# Reshaping a minibinder against a Bacillus alpha/beta hydrolase

Target, an alpha/beta hydrolase from Bacillus: MNKMVLLDGGYHHGKMNANYFAELYKGTKEGECPPRLLEEEITHYEKDFDEYTFDNKEAFIQSEKMVYSRWSPLIERAVYDLMRKEDNKVKWHATGDTARSVIKFQYKVYKTLKSHKIKNDILLLYCDLPDNYLEIRELQIKEFKKRIDITTKLYTDTGHLMHWDRPEEIAADVLHWFI

Starting design, a 94-residue minibinder: GFFIVFVVDFSIDGRDFTLFFLASAFSKDEDDDKIRLSALVLVRDKKSGKVSLYPATITFSPDGISVKISSDGSFDDAEKVVKILIELFKKFFS

The two are predicted to dock like this:
């Protein structure tokens, strides 16, 4: 029997997610924004990669610190590898081609997972941050459980990048599941 | 985001290991639309049970996939692990 671990993934239900946030932001400008088409999303991220430019490494680091739930030696090492020096500036290590490839790949993976009946013994590790995402994550996981028998574990005070946020705890749970 | 896990046994210099590759993509919808291809590489020595953890990043390009491991450990181990991961990606993505 094949075992599988999901790190805050696999349960996403696009319609449920969209409806939840549309209702939450009903009557605000955020609730009125139309969803992007795939190519518009790709173009947006290609531009975002190019615009992520800083005068120096310290400025890049300060911007990155705002993204992570906590700042650790592991994250600091990893973030230095996200930098690329160009024309006396510090930029994102990847180019717009990477953004395009990632978005297309995410779409392919999502379609593949949604189209297949999953027979594995599954452990789903999920998280509570940002605070406004926990409720909709749990609603989507509840729907996911209707199709698939899964074991779940919530990590509190933990962001989506669980494996960078809580690397030792995630590693222990993954090892225990497979070994 | 999306999520990829590889689990594979390998040997380096007569030592047997299990590699766990945990990768995910992250974006922040409100103020930061940047996608991070972040990974954690777990290397478990089968005999001792010792686990080494390395953060890593993944880049896609027209020329293929590259993996950069953020390690202060042995360079030889990191390079061999990167080669294994690239071969696994080739098999997984055709």
């Amino acid at each position: 029997m094949n075992k599988m671990v999901l790190l805050d993934g696999g349960y996403h239900h696009g319609k449920m997610n969209a409806n939840y946030f549309a209702e939450l932001y009903k009557g605000t400008k955020e609730g009125e924004c139309p969803p992007r088409l795939l190519e518009e999303e790709i173009t947006h991220y290609e531009k975002d990669f190019d615009e992520y430019t800083f005068d120096n490494k310290e400025a890049f680091i300060q911007s990155e610190k705002m993204v992570y739930s906590r700042w650790s030696p592991l994250i600091e090492r990893a973030v230095y590898d996200l930098m690329r020096k160009e024309d006396n500036k510090v930029k994102w290590h990847a180019t717009g081609d990477t953004a395009r490839s990632v978005i297309k790949f995410q779409y392919k993976v999502y379609k593949t997972l949604k189209s297949h009946k999953i027979k594995n013994d599954i452990l789903l590790l999920y998280c509570d941050l940002p605070d406004n995402y926990l409720e909709i994550r749990e609603l989507q996981i509840k729907e996911f459980k209707k199709r698939i028998d899964i074991t779940t574990k919530l990590y509190t005070d933990t962001g989506h990048l669980m494996h960078w946020d809580r690397p030792e705890e995630i590693a222990a749970d993954v090892l225990h599941w497979f070994i | 985001g999306f999520f990829i896990v590889f689990v594979v046994d390998f040997s380096i210099d007569g030592r047997d290991f299990t590699l766990f590759f945990l990768a995910s993509a992250f974006s922040k919808d409100e103020d930061d639309d940047k996608i991070r291809l972040s990974a954690l590489v777990l290397v478990r020595d089968k005999k001792s049970g010792k686990v080494s953890l390395y953060p890593a990043t993944i880049t896609f390009s027209p020329d293929g996939i590259s993996v950069k491991i953020s390690s202060d450990g042995s360079f030889d181990d990191a390079e061999k692990v990167v080669k294994i991961l690239i071969e696994l990606f080739k098999k997984f993505f055709s």

The binder's sheet lay across the target's His163 and Trp164, between a largely hydrophobic helical face (Pro167 to Phe178) and a more polar one (Leu74 to Leu82). It also reached the target helix carrying Asp97 to Phe105. All structures and outcomes here are computed predictions, and real binding may differ. Below, mutated residues are the binder's and their contact partners are the target's.

## 1. Ala23 to Ser, Leu40 to Gln, Ala56 to Tyr, Phe60 to Thr

Leu40 lay against His163 and Pro167, and Phe60 against Ser101 and Val102, its backbone hydrogen-bonding to Thr98. Ala56 grazed Trp164; Ala23 had no stable partner.

The mutant was predicted to weaken binding greatly. It could not be placed reliably, possibly because polar side chains replaced hydrophobic packing.

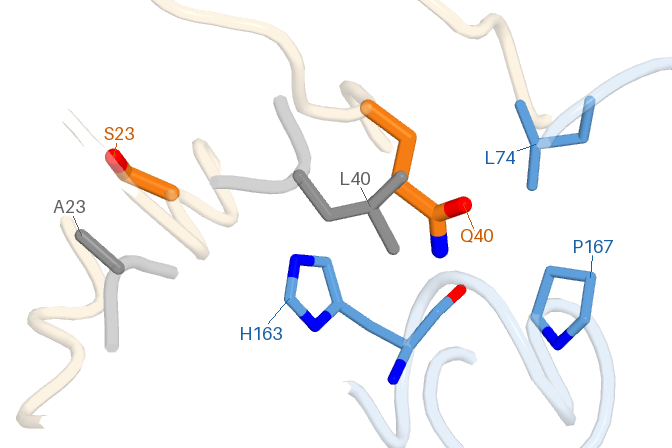
Leu40 to Gln and Ala23 to Ser with Leu74, His163 and Pro167; old side chains are gray, new ones orange and target residues blue. Throughout, dashed lines are the polar contacts of just the one model drawn; the text follows the consensus of the predictions, so the two can differ.

## 2. Phe60 to Met, Lys68 to Leu, Phe92 to Trp

Phe60 sat on Ser101 and Val102, Lys68 formed a salt bridge with Asp81, and Phe92 touched Phe105.

Predicted binding fell sharply, and no dependable complex emerged. Leucine cannot pair with an acid, though either phenylalanine mutation could also be responsible.

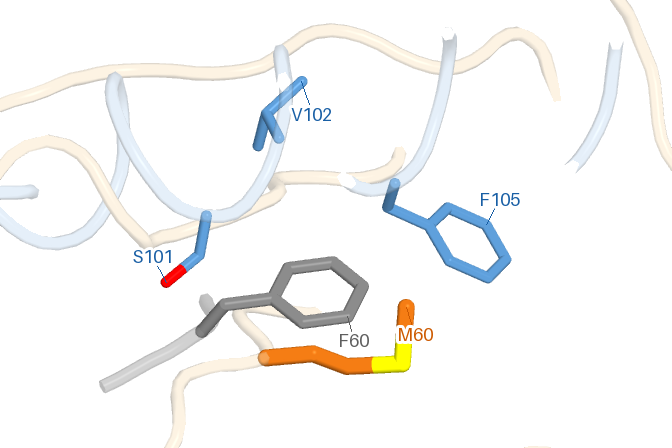
Phe60 to Met, overlaid on the earlier pose, with Ser101, Val102 and Phe105.

## 3. Phe20 to His, Phe60 to Tyr, Phe93 to Tyr

Phe20 covered Leu175, Phe178 and Ile179, Phe60 met Ser101 and Val102, and Phe93 touched Phe105.

Binding was expected to be far weaker, with the placement uncertain. Each mutation made a ring more polar, probably a poor match for these greasy surfaces.

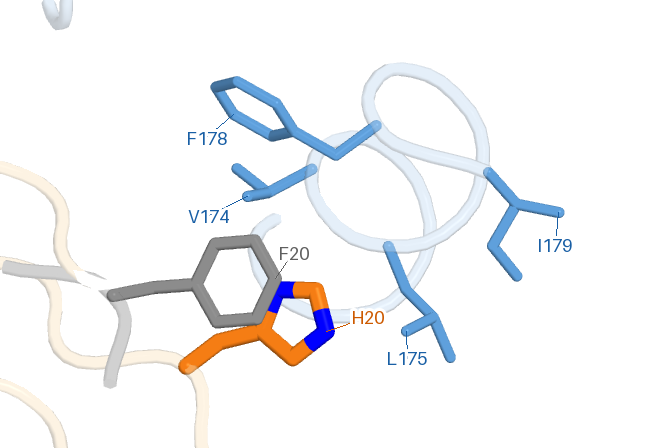
Phe20 to His with Val174, Leu175, Phe178 and Ile179.

## 4. Phe26 to Tyr, Ala39 to Pro, Arg44 to Lys

Phe26 brushed His160, Ala39 made a backbone hydrogen bond to Trp164, and Arg44 rested on Ile179.

The model predicted much weaker binding and found no convincing pose. Proline lacks an amide hydrogen and distorts strands, so it may have disrupted the pairing with Trp164.

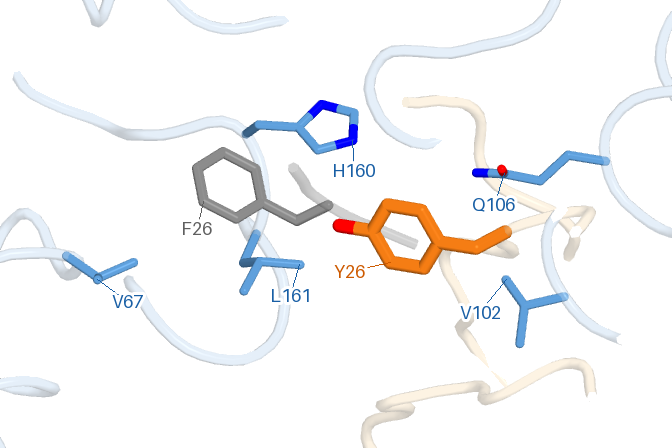
Phe26 to Tyr, overlaid on the earlier pose, with Val67, Val102, Gln106, His160 and Leu161.

## 5. Phe26 to Leu, Asp29 to Asn, Leu42 to Ile

Phe26 and Asp29 only skimmed His160 and Tyr133, respectively, while Leu42 packed against Ala171.

These mutations were predicted to strengthen binding, giving a new best design so far. Ile42 reached Leu175 as well as Ala171, perhaps fitting that hydrophobic face better. Leu26 and Asn29 made only glancing contacts, and the binder's Phe92 left Phe105.

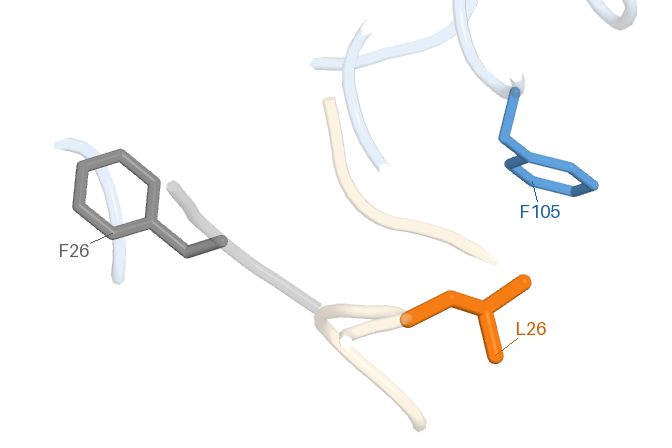
Phe26 to Leu with Phe105, the old binder overlaid on the new pose.

## 6. Val5 to Ala, Val7 to Ala, Leu26 to Glu, Arg36 to Phe

Both valines touched Phe178, Leu26 grazed Val102, and Arg36 now lay on His93.

Predicted binding strengthened, and all four mutations were carried forward. Phe36 nestled among Leu82, Trp92, His93, Leu161 and Trp164, while Glu26 met His160. The added aromatic packing may have outweighed the alanines' retreat from Phe178 and the loss of the binder's Lys68 salt bridge.

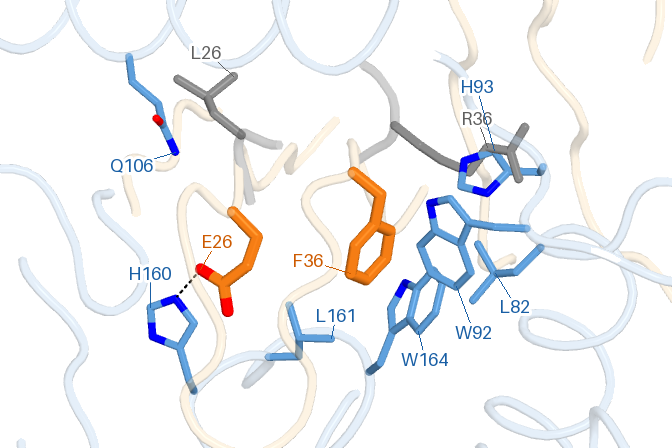
Arg36 to Phe and Leu26 to Glu, the old binder overlaid on the new pose, with Leu82, Trp92, His93, His160, Leu161 and Trp164.

## 7. Ile4 to Asn, Ser24 to Pro, Asp31 to Lys

Ile4 packed against Phe105 and Val109, Ser24 skimmed Leu161 and His163, and Asp31 had no lasting contact.

The mutant was predicted to strengthen binding and became the best design so far. In a shifted pose, Asn4 met Leu6, Pro24 packed against Leu7 and His163, and Lys31 formed a salt bridge with Asp97. The binder's Ser27 also gained a hydrogen bond to Ser101. Charge pairing and a stiffer loop could both have helped.

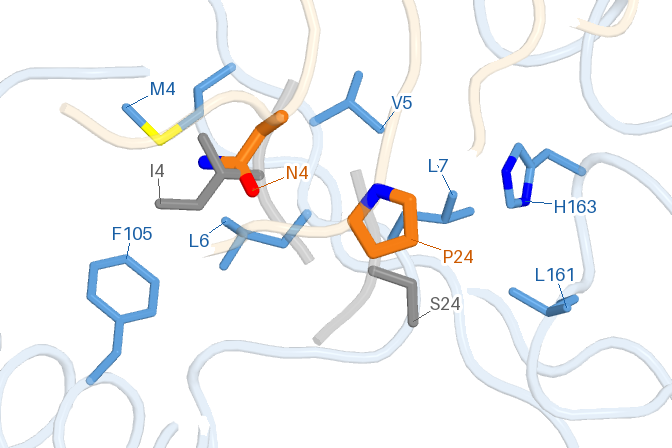
Ile4 to Asn and Ser24 to Pro with Leu6, Leu7, Phe105, Leu161 and His163.

## 8. Pro24 to Tyr, Ser27 to Ala, Leu53 to Glu

Pro24 rested on Leu7 and His163, Ser27 hydrogen-bonded to the Ser101 backbone, and Leu53 spanned Pro167, Glu168 and Ala171.

A large loss of binding was predicted. The binder shifted, Tyr24 made only light contact, and Ala27 could not keep the hydrogen bond. Glu53 sat close to Glu168, where like charges probably repelled.

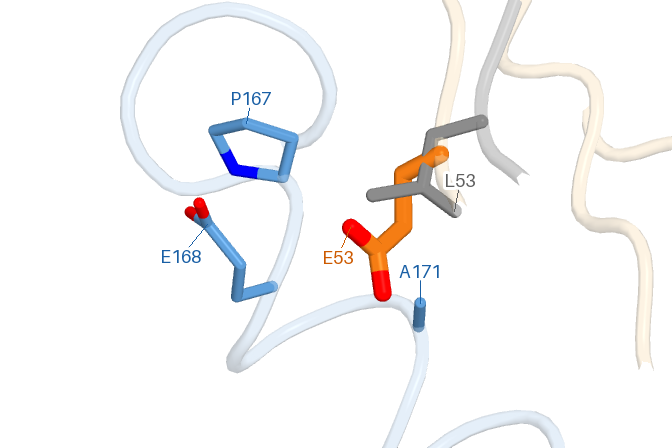
Leu53 to Glu with Pro167, Glu168 and Ala171.

## 9. Phe36 to Leu, Leu40 to Lys, Ile42 to Glu, Ser71 to Ile

Phe36 touched Leu82 and His93, Leu40 met His163 and Pro167, and Ile42 covered Ala171, Val174 and Leu175. Ser71 made a backbone hydrogen bond to Arg77.

Modelled binding weakened drastically, leaving no trustworthy pose. Burying charges at positions 40 and 42 would plausibly be costly.

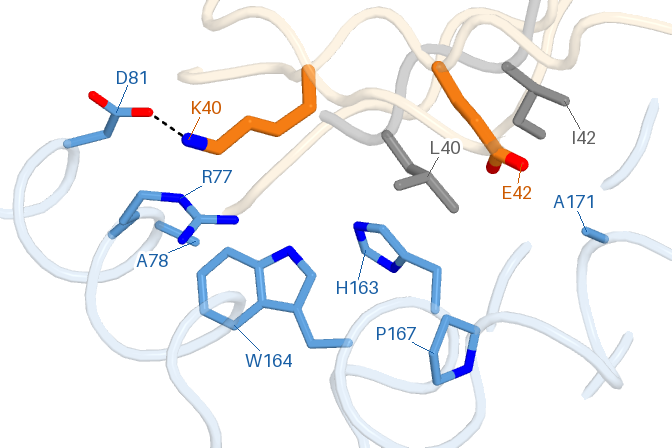
Leu40 to Lys and Ile42 to Glu with His163, Trp164, Pro167 and Ala171.

## 10. Lys28 to Tyr, Ala39 to Gly, Thr59 to Ile

Lys28 and Ala39 made backbone hydrogen bonds to Ser101 and Trp164, respectively; Thr59 had no regular partner.

This combination was predicted to weaken binding severely, and its placement was unreliable. Glycine may have loosened the strand, but the contacts do not identify a cause.

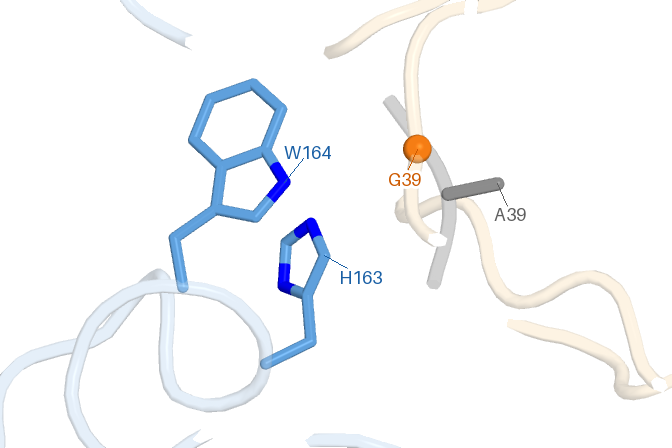
Ala39 to Gly with His163 and Trp164.

## 11. Ala23 to Met, Asn29 to Lys, Thr57 to Ile

Ala23 brushed Leu7, Asn29 lay on Asp97 and hydrogen-bonded to Thr98, and Thr57 touched Asp81 and Trp164.

Much weaker binding was expected. The pose moved, Met23 and Lys29 found no stable partners, and Ile57 met Leu82 instead. Losing the Thr98 bond and the binder's packing on Val5 to Leu7 probably outweighed gains elsewhere.

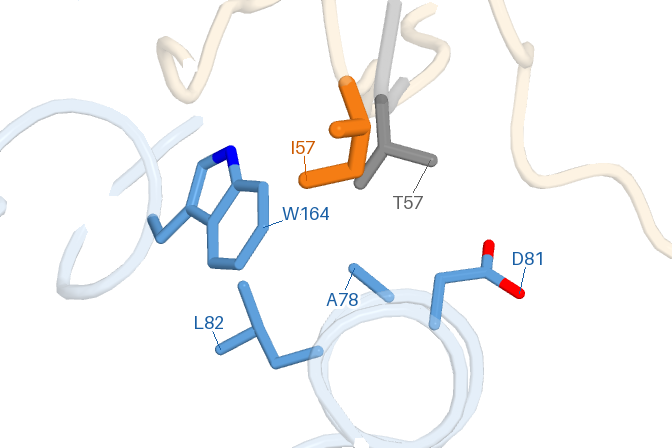
Thr57 to Ile with Ala78, Asp81, Leu82 and Trp164.

## 12. Ser27 to Leu, Ala39 to Gly, Ser70 to Val

Ser27 hydrogen-bonded to Ser101, Ala39 to Trp164, and Ser70 to both Arg77 and the Leu74 backbone.

The mutations were predicted to weaken binding substantially. Gly39 kept its backbone bond, whereas Leu27 merely packed on Thr98, and Val70 on Arg77 and Asp81. The missing serine hydroxyls offer a likely explanation.

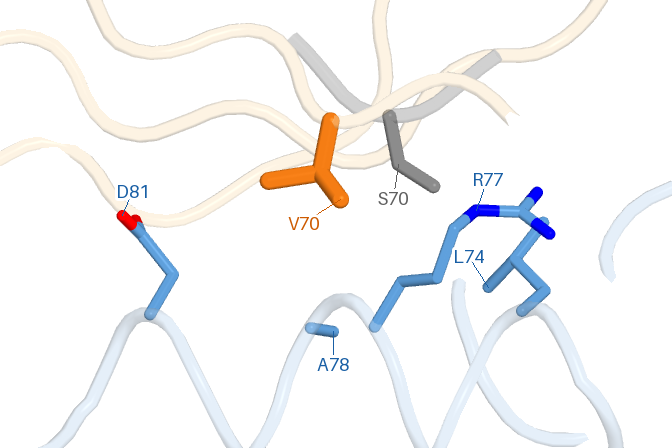
Ser70 to Val with Leu74, Arg77, Ala78 and Asp81.

## 13. Lys28 to Tyr, Pro55 to Leu, Ser70 to Val

Lys28 bonded to Ser101 through its backbone, Pro55 touched Leu74, Ile75 and Trp164, and Ser70 hydrogen-bonded to Leu74 and Arg77.

Predicted binding weakened. Tyr28 retained the backbone bond and Leu55 added Ala78. That extra packing apparently did not offset the hydrogen bonds lost at binder positions 70 and 27.

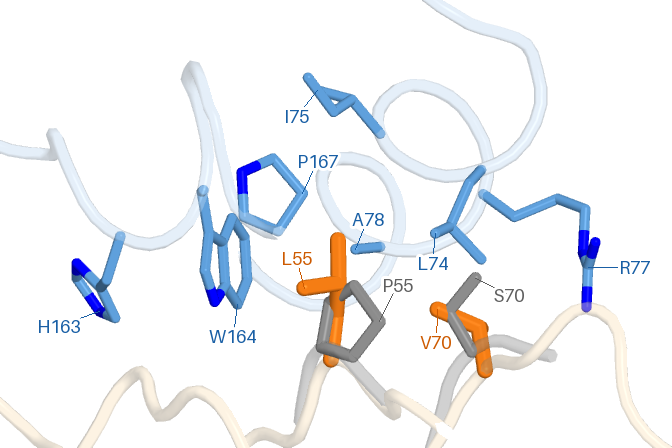
Pro55 to Leu and Ser70 to Val with Leu74, Ile75, Arg77, Ala78 and Trp164.

## 14. Glu30 to Asn, Phe36 to Asn, Ser70 to Ile

Glu30 formed a salt bridge with Lys104 and a backbone bond to Ser101. Phe36 lay on Leu82 and His93, and Ser70 bonded to Leu74 and Arg77.

The prediction was for far weaker binding. As the binder shifted, Asn30 disengaged, Asn36 kept only His93, and Ile70 packed without hydrogen bonding. Any of these losses could have contributed.

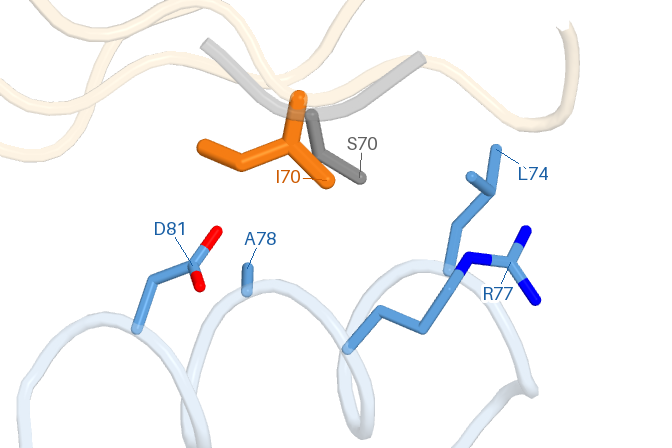
Ser70 to Ile, the old binder overlaid on the new pose, with Leu74, Arg77, Ala78 and Asp81.

## 15. Phe2 to Met, Glu26 to Met, Phe36 to Tyr

Phe2 packed against Phe105, Glu26 grazed Val102 and Phe105, and Phe36 met Leu82 and His93.

This mutant was predicted to weaken binding markedly and had no well-defined pose. Lost aromatic packing at position 2 or a poorly accommodated hydroxyl at 36 might explain it.

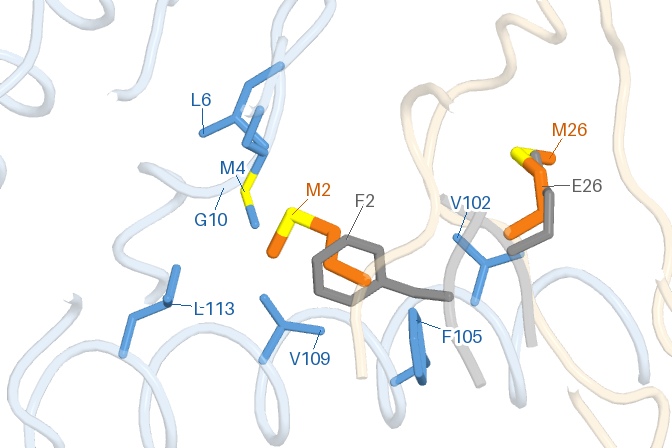
Phe2 to Met and Glu26 to Met with Leu6, Val102, Phe105 and Val109.

## The final design and what the target wants

The best design was mutant 7, combining the mutations of mutants 5, 6 and 7, with Glu at position 26. It was predicted to bind far more strongly than the starting design, through a confidently modelled interface.

Final sequence: GFFNAFAVDFSIDGRDFTLFFLAPAESKNEKDDKIFLSALVIVRDKKSGKVSLYPATITFSPDGISVKISSDGSFDDAEKVVKILIELFKKFFS

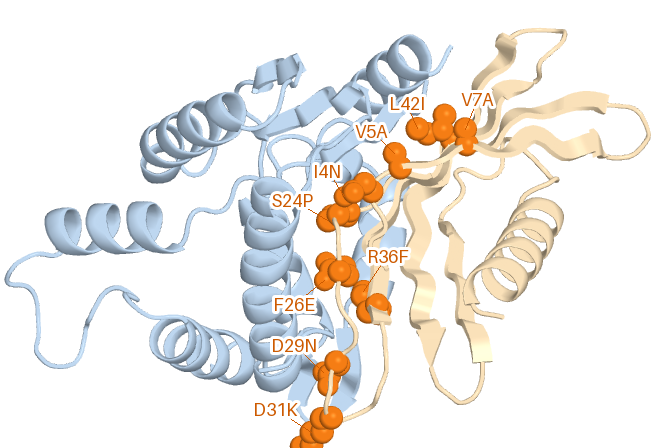
The final complex, with the target pale blue, the binder pale orange and side chains differing from the start as orange spheres.

Mutations always came in groups, so individual preferences remain inferences. The predictions favored an intact binder strand at Ser38 and Ala39, hydrogen-bonded to the target's His163 and Trp164. Around it they favored hydrophobic binder side chains: Phe20, Leu40, Ile42 and Leu53 along the target's His163 to Ile179 surface, Phe36 on Leu82 and His93, and Pro24 on Leu7 and His163.

Elsewhere they favored polar partners: the binder's Ser27, Asn29, Glu30 and Lys31 for the target's Ser101, Thr98, Lys104 and Asp97, respectively, and the binder's Ser70 for Leu74 and Arg77. They argued against polar or charged residues on the hydrophobic face, an acid beside the target's Glu168, proline or glycine at binder position 39, and nonpolar replacements for Ser27 or Ser70.